The site on the bacterial DNA repair protein RecO poses a problem of mixed chemistry. Leucines and other uncharged residues on its helices lie among glutamates, aspartates and arginines from helices, strands and loops, so a binder has to cover nonpolar surface while accommodating charges of both signs. The structures described here were computed, and every effect on binding came from a calculation rather than an experiment.

Target sequence: MVSRYHRTQGIVLRTYKLGEADRIIVLLSPDRGMIRGVAKGIRKTKSKFGSRLEQTSHVALQIHEGKSELHLITQVETIDYFPKIREDLNRLTKAAAMLEAVDQIALPGEPAEDMHQMLLKALQTLEQRSSPLIVPGFFLKLMTLEGSNPQVMHCVSCSEENVVSYSATEGGLLCHAHRKGIPVSKDAILLLQNILGGELGKALNTPESNATKEVENIATQAIEHFLERRMRSTKMLNT

Starting design, a 71-residue minibinder: DRERRRRELRRLYARGMRALSWMLTEEEKRRVERAFRAFLRNADRLRRPGESLNSLMARFFREVFDRIWND

A model of the two together, with the target as the first chain:
């Protein structure tokens, strides 16, 4: 007999009200992907959940599987609350940006072990320090996981290694002959190459500079272009 | 001075709303904005000794979101 009770982990992406006393909690689970669960009575005084289901929290939970995509959360234990993220607006806004990207990409019912581990590691790093490249690095690595990372090792049009500009629509860096989009400094190119070339830890040690601001802008344009293409597909299905 | 602190708090609020508002309904956004206006009038009184404006704003968002989501 297959039990309808399941134990899993999740990172809380967001919540919203349901009725007078309840909330729907949206989490990223490694083995179940995006989960929507009802936390009954969470809005009442002395809820059995307390504050354990707040956004950003890493939790262990038990769910009762419903007939629909909406489950019932029956038990919750905190793994990590990330208190330093919550005390600092810089860290809070960086965490929110990463949660938003995951909320837009993650799918219900599809295992997401790599995405969950990437998000968890990014939040753990952010808890320890507030690097200017945590969010850009996360966006670029998330796009890599989705098979859509920009080309940063050579010109996206011709393989010339001496690149000078970035175009989201072209999908990467471009040489002088093919230049398009925004100009990019050599220092920013090196940071992009470190992030996407297995040296993310080194890149994260870089203090704020014009180059880190360039990388932030590029990573933001890249993720927004990727997400915009997804939204266009959804919009074409609606009348 | 006081005006400089208010300008910085407005800047921090705008940054916070840009990052956090994706999880809010339009009604909840208006509720946060009303709370911010009241907060701004009282910010010097609400600030703890040694608390940076950045930490004060983070605390504002935590307290307002907690109120919205538990009410």

In the starting model, binder L12 from helix 1 and N54, M57, A58 and F61 from helix 3 gathered around target L89. Binder W22, in a loop, lay against target R14, L99, E100 and D103. All mutations were in the binder, and each step was made on the running best and compared with it.

## Step 1: G16M/F61S

With G16M/F61S, computed binding went down sharply. In helix 1, G16 had only grazed target L89 and T93, and methionine now rested on L89. In helix 3, F61 had covered that same leucine, whereas serine only skimmed target L92. Losing the aromatic ring or crowding the space beside glycine could each have been responsible.

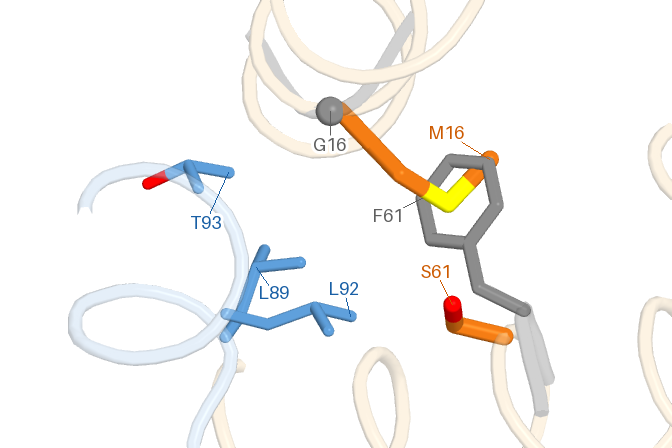
G16M/F61S near target L89, L92 and T93, with old side chains in gray, new ones in orange and target residues in blue. These views use one predicted model apiece and draw its polar contacts as dashes; only those that persist from model to model count as bonds in the text.

## Step 2: G16A/M57I

G16A/M57I was predicted to bind much worse. Alanine reached target L89, and isoleucine in helix 3 touched it as methionine had, but binder N54 no longer packed there. New contacts from binder I68 to target R23 and binder W69 to target E54 did not compensate. The fit around L89 may have had little room for different shapes, though neither mutation was tested alone.

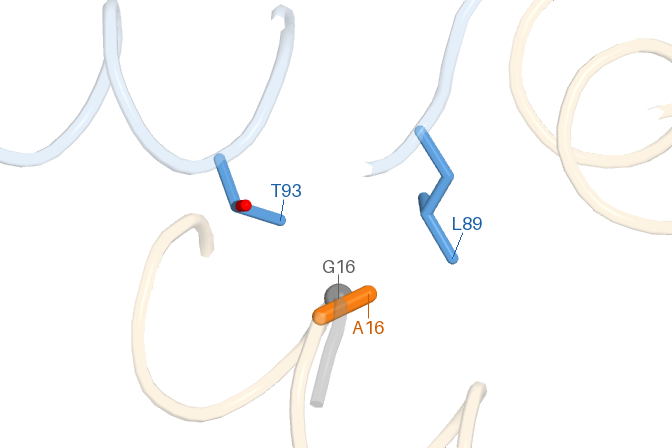
G16A with target L89 and T93.

## Step 3: N54Q

N54Q made predicted binding weaker. In helix 3, asparagine had both packed against target L89 and hydrogen-bonded to its backbone. Glutamine, one methylene longer, gave up both and bonded to target N90 instead, while binder W69 gained contact with target E54. The amide's reach therefore seemed to matter.

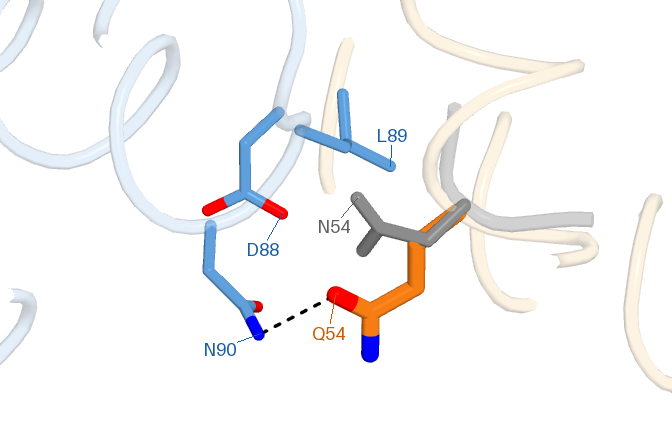
N54Q with target D88, L89 and N90.

## Step 4: D66R

Computed binding went up with D66R. The aspartate in helix 3 had sat close to target E54, pairing negative with negative. Arginine lay along E54, formed a salt bridge with it and hydrogen-bonded to target Y81, and binder W69 also settled against E54. Turning repulsion into attraction was the likely benefit, and this design became the running best.

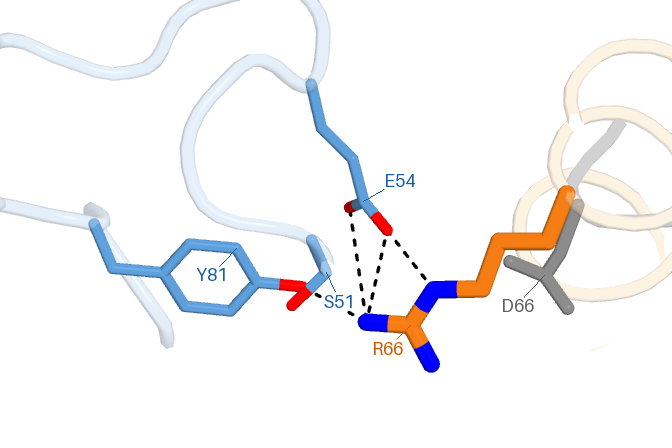
D66R with target S51, E54 and Y81.

## Step 5: N54S

The N54S variant was predicted to bind worse. Serine kept the hydrogen bond to the backbone of target L89 but no longer packed on that residue. Binder A58 also lost touch with L89, and binder W22 lost a hydrogen bond it had been making to the backbone of target A96. Apparently position 54 needed asparagine's shape as well as its hydrogen bond.

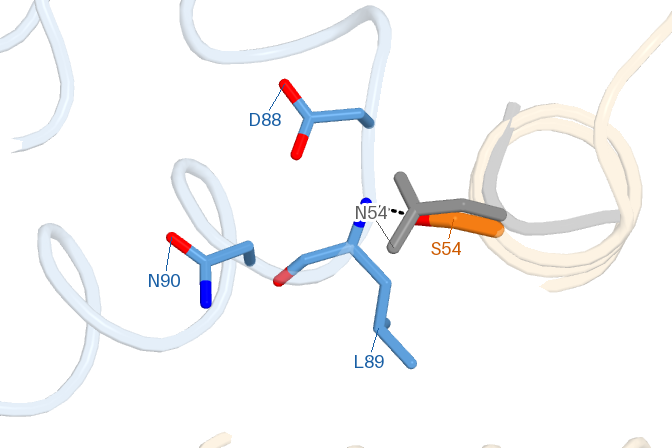
N54S with target D88, L89 and N90.

## Step 6: R31M

R31M left predicted binding about the same. The arginine in helix 2 had been near the similarly charged target K17, while methionine made no lasting contact with the target. Binder F65 picked up contact with target Q55. Removing this like-charge pair supplied no attractive partner, which may explain why it did less than D66R. The mutation was not kept.

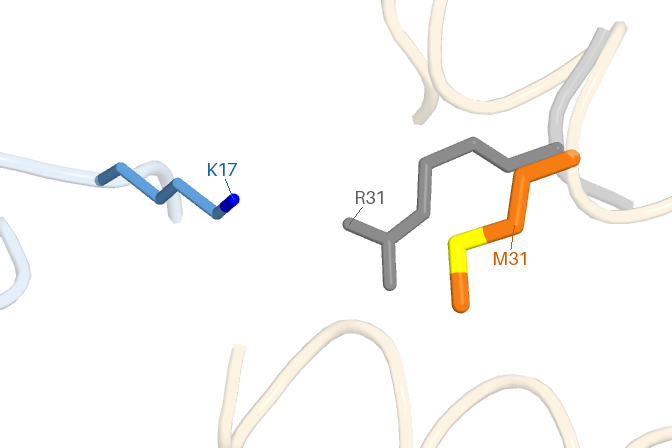
R31M with target K17.

## Step 7: M23A/R62A

Computed binding hardly moved with M23A/R62A. The loop residue M23 had rested on target Q55, and alanine only brushed R14, T15 and Q55. In helix 3, R62 had lain against target R86, and alanine had no persistent partner. These long side chains seemed dispensable, at least as a pair, but the running best retained them.

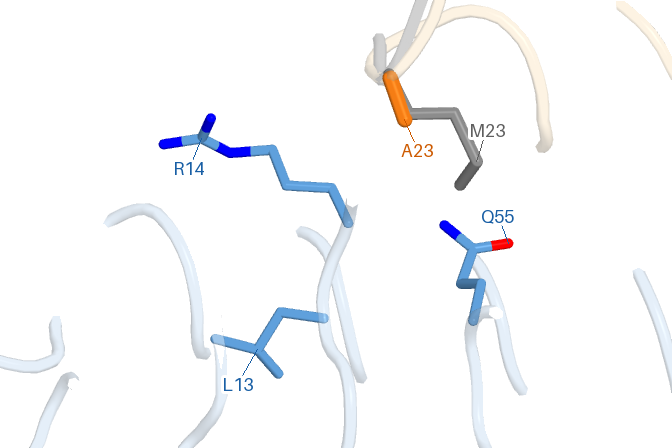
M23A with target L13, R14 and Q55.

## Step 8: A19L/N70D

Predicted binding was far weaker with A19L/N70D. Leucine in helix 1 sat on target T93 as alanine had. Binder L20 gained contact with T93 and binder M23 with target R14, but binder W22 lost its bond to the backbone of target A96. At the end of helix 3, N70 had only skirted target I42 and R43, and aspartate stayed marginally near R43. The bulkier leucine may have shifted helix 1 and the following loop, although the two mutations were not separated.

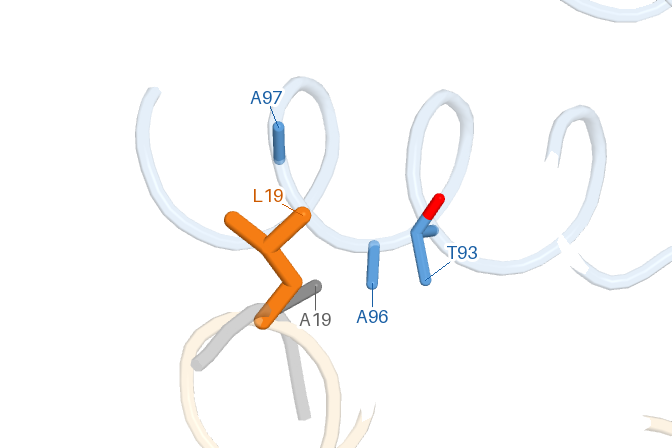
A19L with target T93, A96 and A97.

## Step 9: V32I/W69A

V32I/W69A was predicted to bind better. Neither valine nor isoleucine at position 32, in helix 2, made a stable contact with the target. In helix 3, W69 had hydrogen-bonded to target T15, bonded through its backbone to target R23, and packed on R23 and E54. Alanine kept only the packing on R23. These losses did not explain the gain, which could have come from either mutation. Both were carried forward in the new running best.

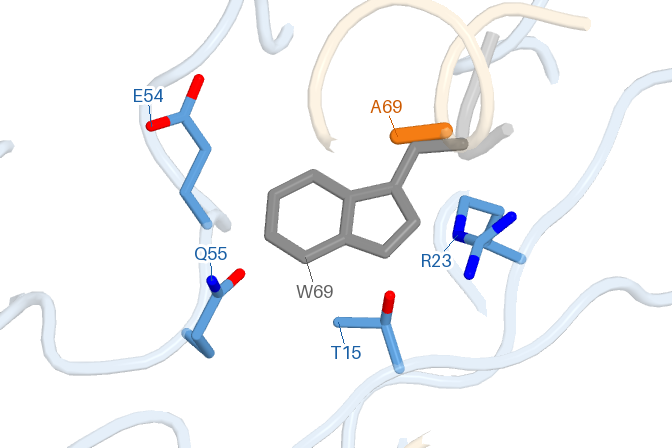
W69A with target T15, R23, E54 and Q55.

## Step 10: E27D/N54Q

Under E27D/N54Q, computed binding went down. Position 27, in helix 2, held no regular contact with the target as either acid. Glutamine at 54 traded asparagine's packing and hydrogen bond at target L89 for a bond to the backbone of target N90. The resemblance to step 3 made N54Q the likelier cause.

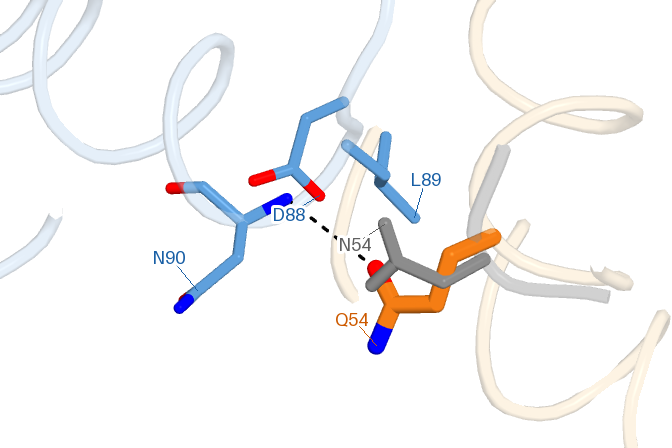
N54Q, from the E27D/N54Q variant, with target D88, L89 and N90.

## Step 11: N54Q

N54Q alone, now on the design carrying V32I/D66R/W69A, gave much weaker predicted binding. Glutamine made only glancing contact with target D88, L89 and N90. Binder S55 lost its hydrogen bond to the backbone of target E87, and binder A58 came off L89. This suggested that asparagine helped seat its neighbors in helix 3.

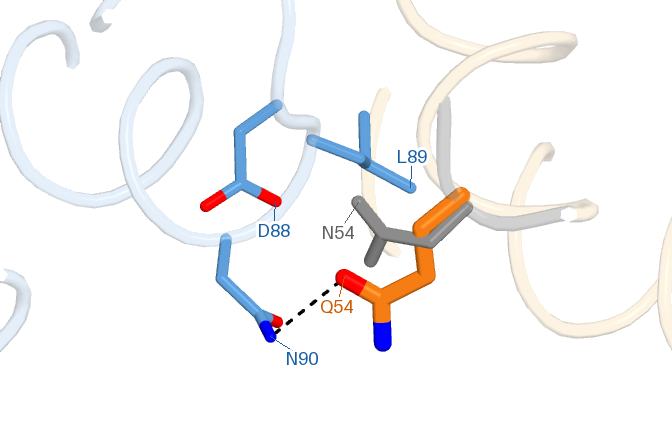
N54Q with target D88, L89 and N90.

## Step 12: L20P

L20P sent computed binding steeply down. The leucine in helix 1 had only light contact with target L92 and A96 in the running best, yet the proline variant could not be placed reliably on the target. Proline lacks the backbone NH that a helix uses for hydrogen bonding, so it may have distorted the segment leading to binder W22.

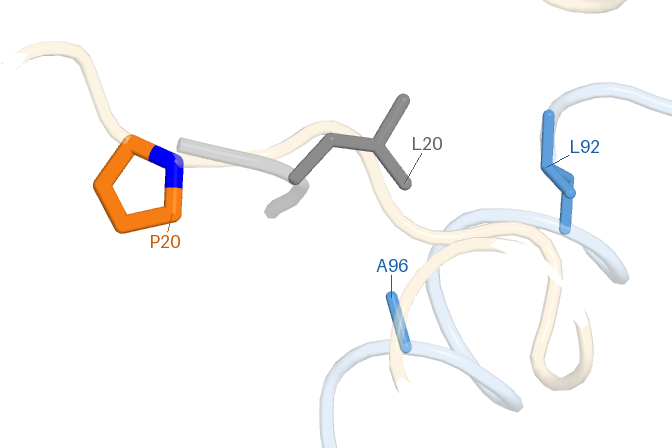
L20P near target L92 and A96, with the variant laid onto the earlier design's pose.

## Step 13: R15N/N54L

The R15N/N54L design was predicted to bind far worse. R15 in helix 1 had hydrogen-bonded to target N90, and N54 to the backbone of target L89. The variant's position on the target was too uncertain for new contacts to be read. Asparagine has less reach than arginine, and a leucine side chain cannot hydrogen-bond, so either mutation could have removed an anchor.

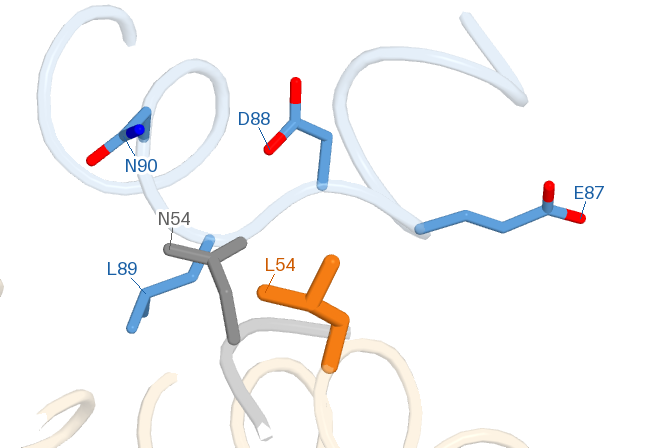
N54L with target E87, D88, L89 and N90.

## Step 14: R5Q

Predicted binding was essentially unchanged by R5Q. Neither arginine nor glutamine at this early position in helix 1 engaged the target consistently, so the lost charge probably had little to act on. The running best kept R5.

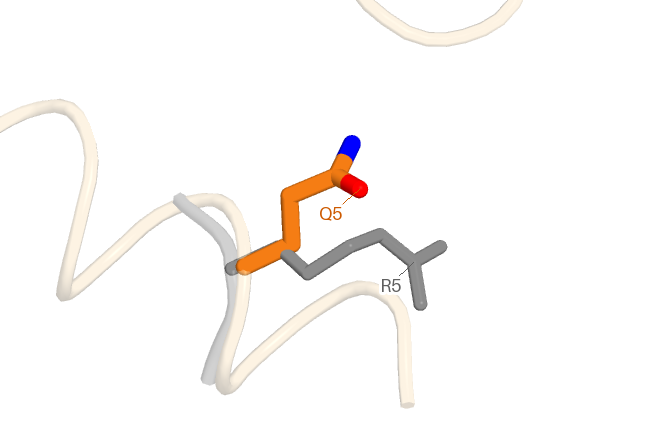
R5Q, with no target residue close enough to be drawn.

## Step 15: R15Q/N54Q

With R15Q/N54Q, computed binding went down by a wide margin. Glutamine at 15 lost arginine's bond to target N90 and only brushed L89 and T93. Glutamine at 54 again left L89 for the backbone of N90. Binder S55 lost its bond to target E87, and binder M57 its packing on L89. Because N54Q alone had already caused a large drop, the share due to R15Q remained unknown.

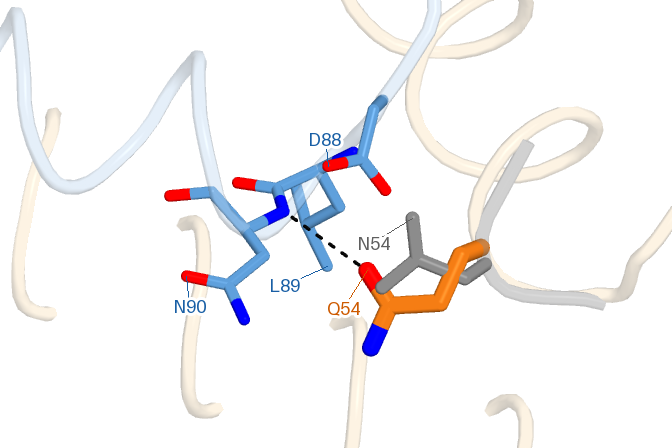
N54Q, from the R15Q/N54Q variant, with target D88, L89 and N90.

## The design and the target's preferences

The overall best came from step 9 and carried V32I/D66R/W69A. It was predicted to bind better than the start, with a confidently modelled interface.

Final design: DRERRRRELRRLYARGMRALSWMLTEEEKRRIERAFRAFLRNADRLRRPGESLNSLMARFFREVFRRIAND

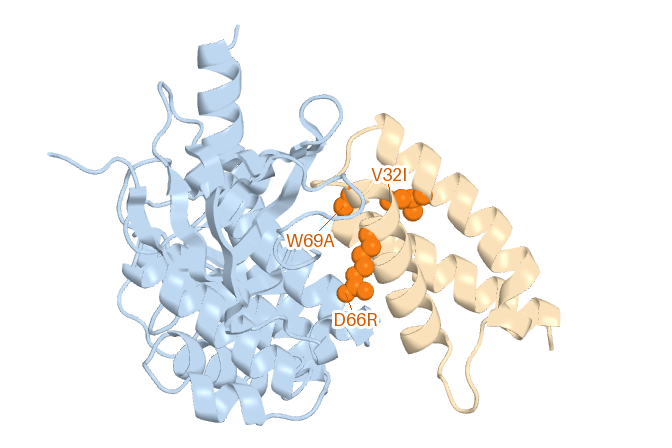
The whole final complex, with the target in pale blue, the binder in pale orange and side chains that differ from the start as orange spheres.

The predictions favored a close fit around target L89, provided by binder L12, M57, A58 and F61, with asparagine at 54 both packing on the leucine and bonding to its backbone. Glutamine and serine were each poorer at 54. Binder R15, S55 and R62 added hydrogen bonds to target N90 and the backbones of E87 and R86, though none was tested alone. Binder W22 covered target R14, L99, E100 and D103, but it was never mutated, so its importance was inferred from contacts only.

The clearest gain from a single mutation came from arginine at binder position 66, facing target E54 and Y81. Alanine served at 69 in combination with I32, while the side chains at 5, 23, 31 and 62 seemed to matter little. The predictions argued against an acid beside target E54, proline at binder position 20 and replacement of binder N54. More tentatively, since those mutations came in pairs, they favored keeping binder positions 16 and 19 small and preserving R15, M57 and F61.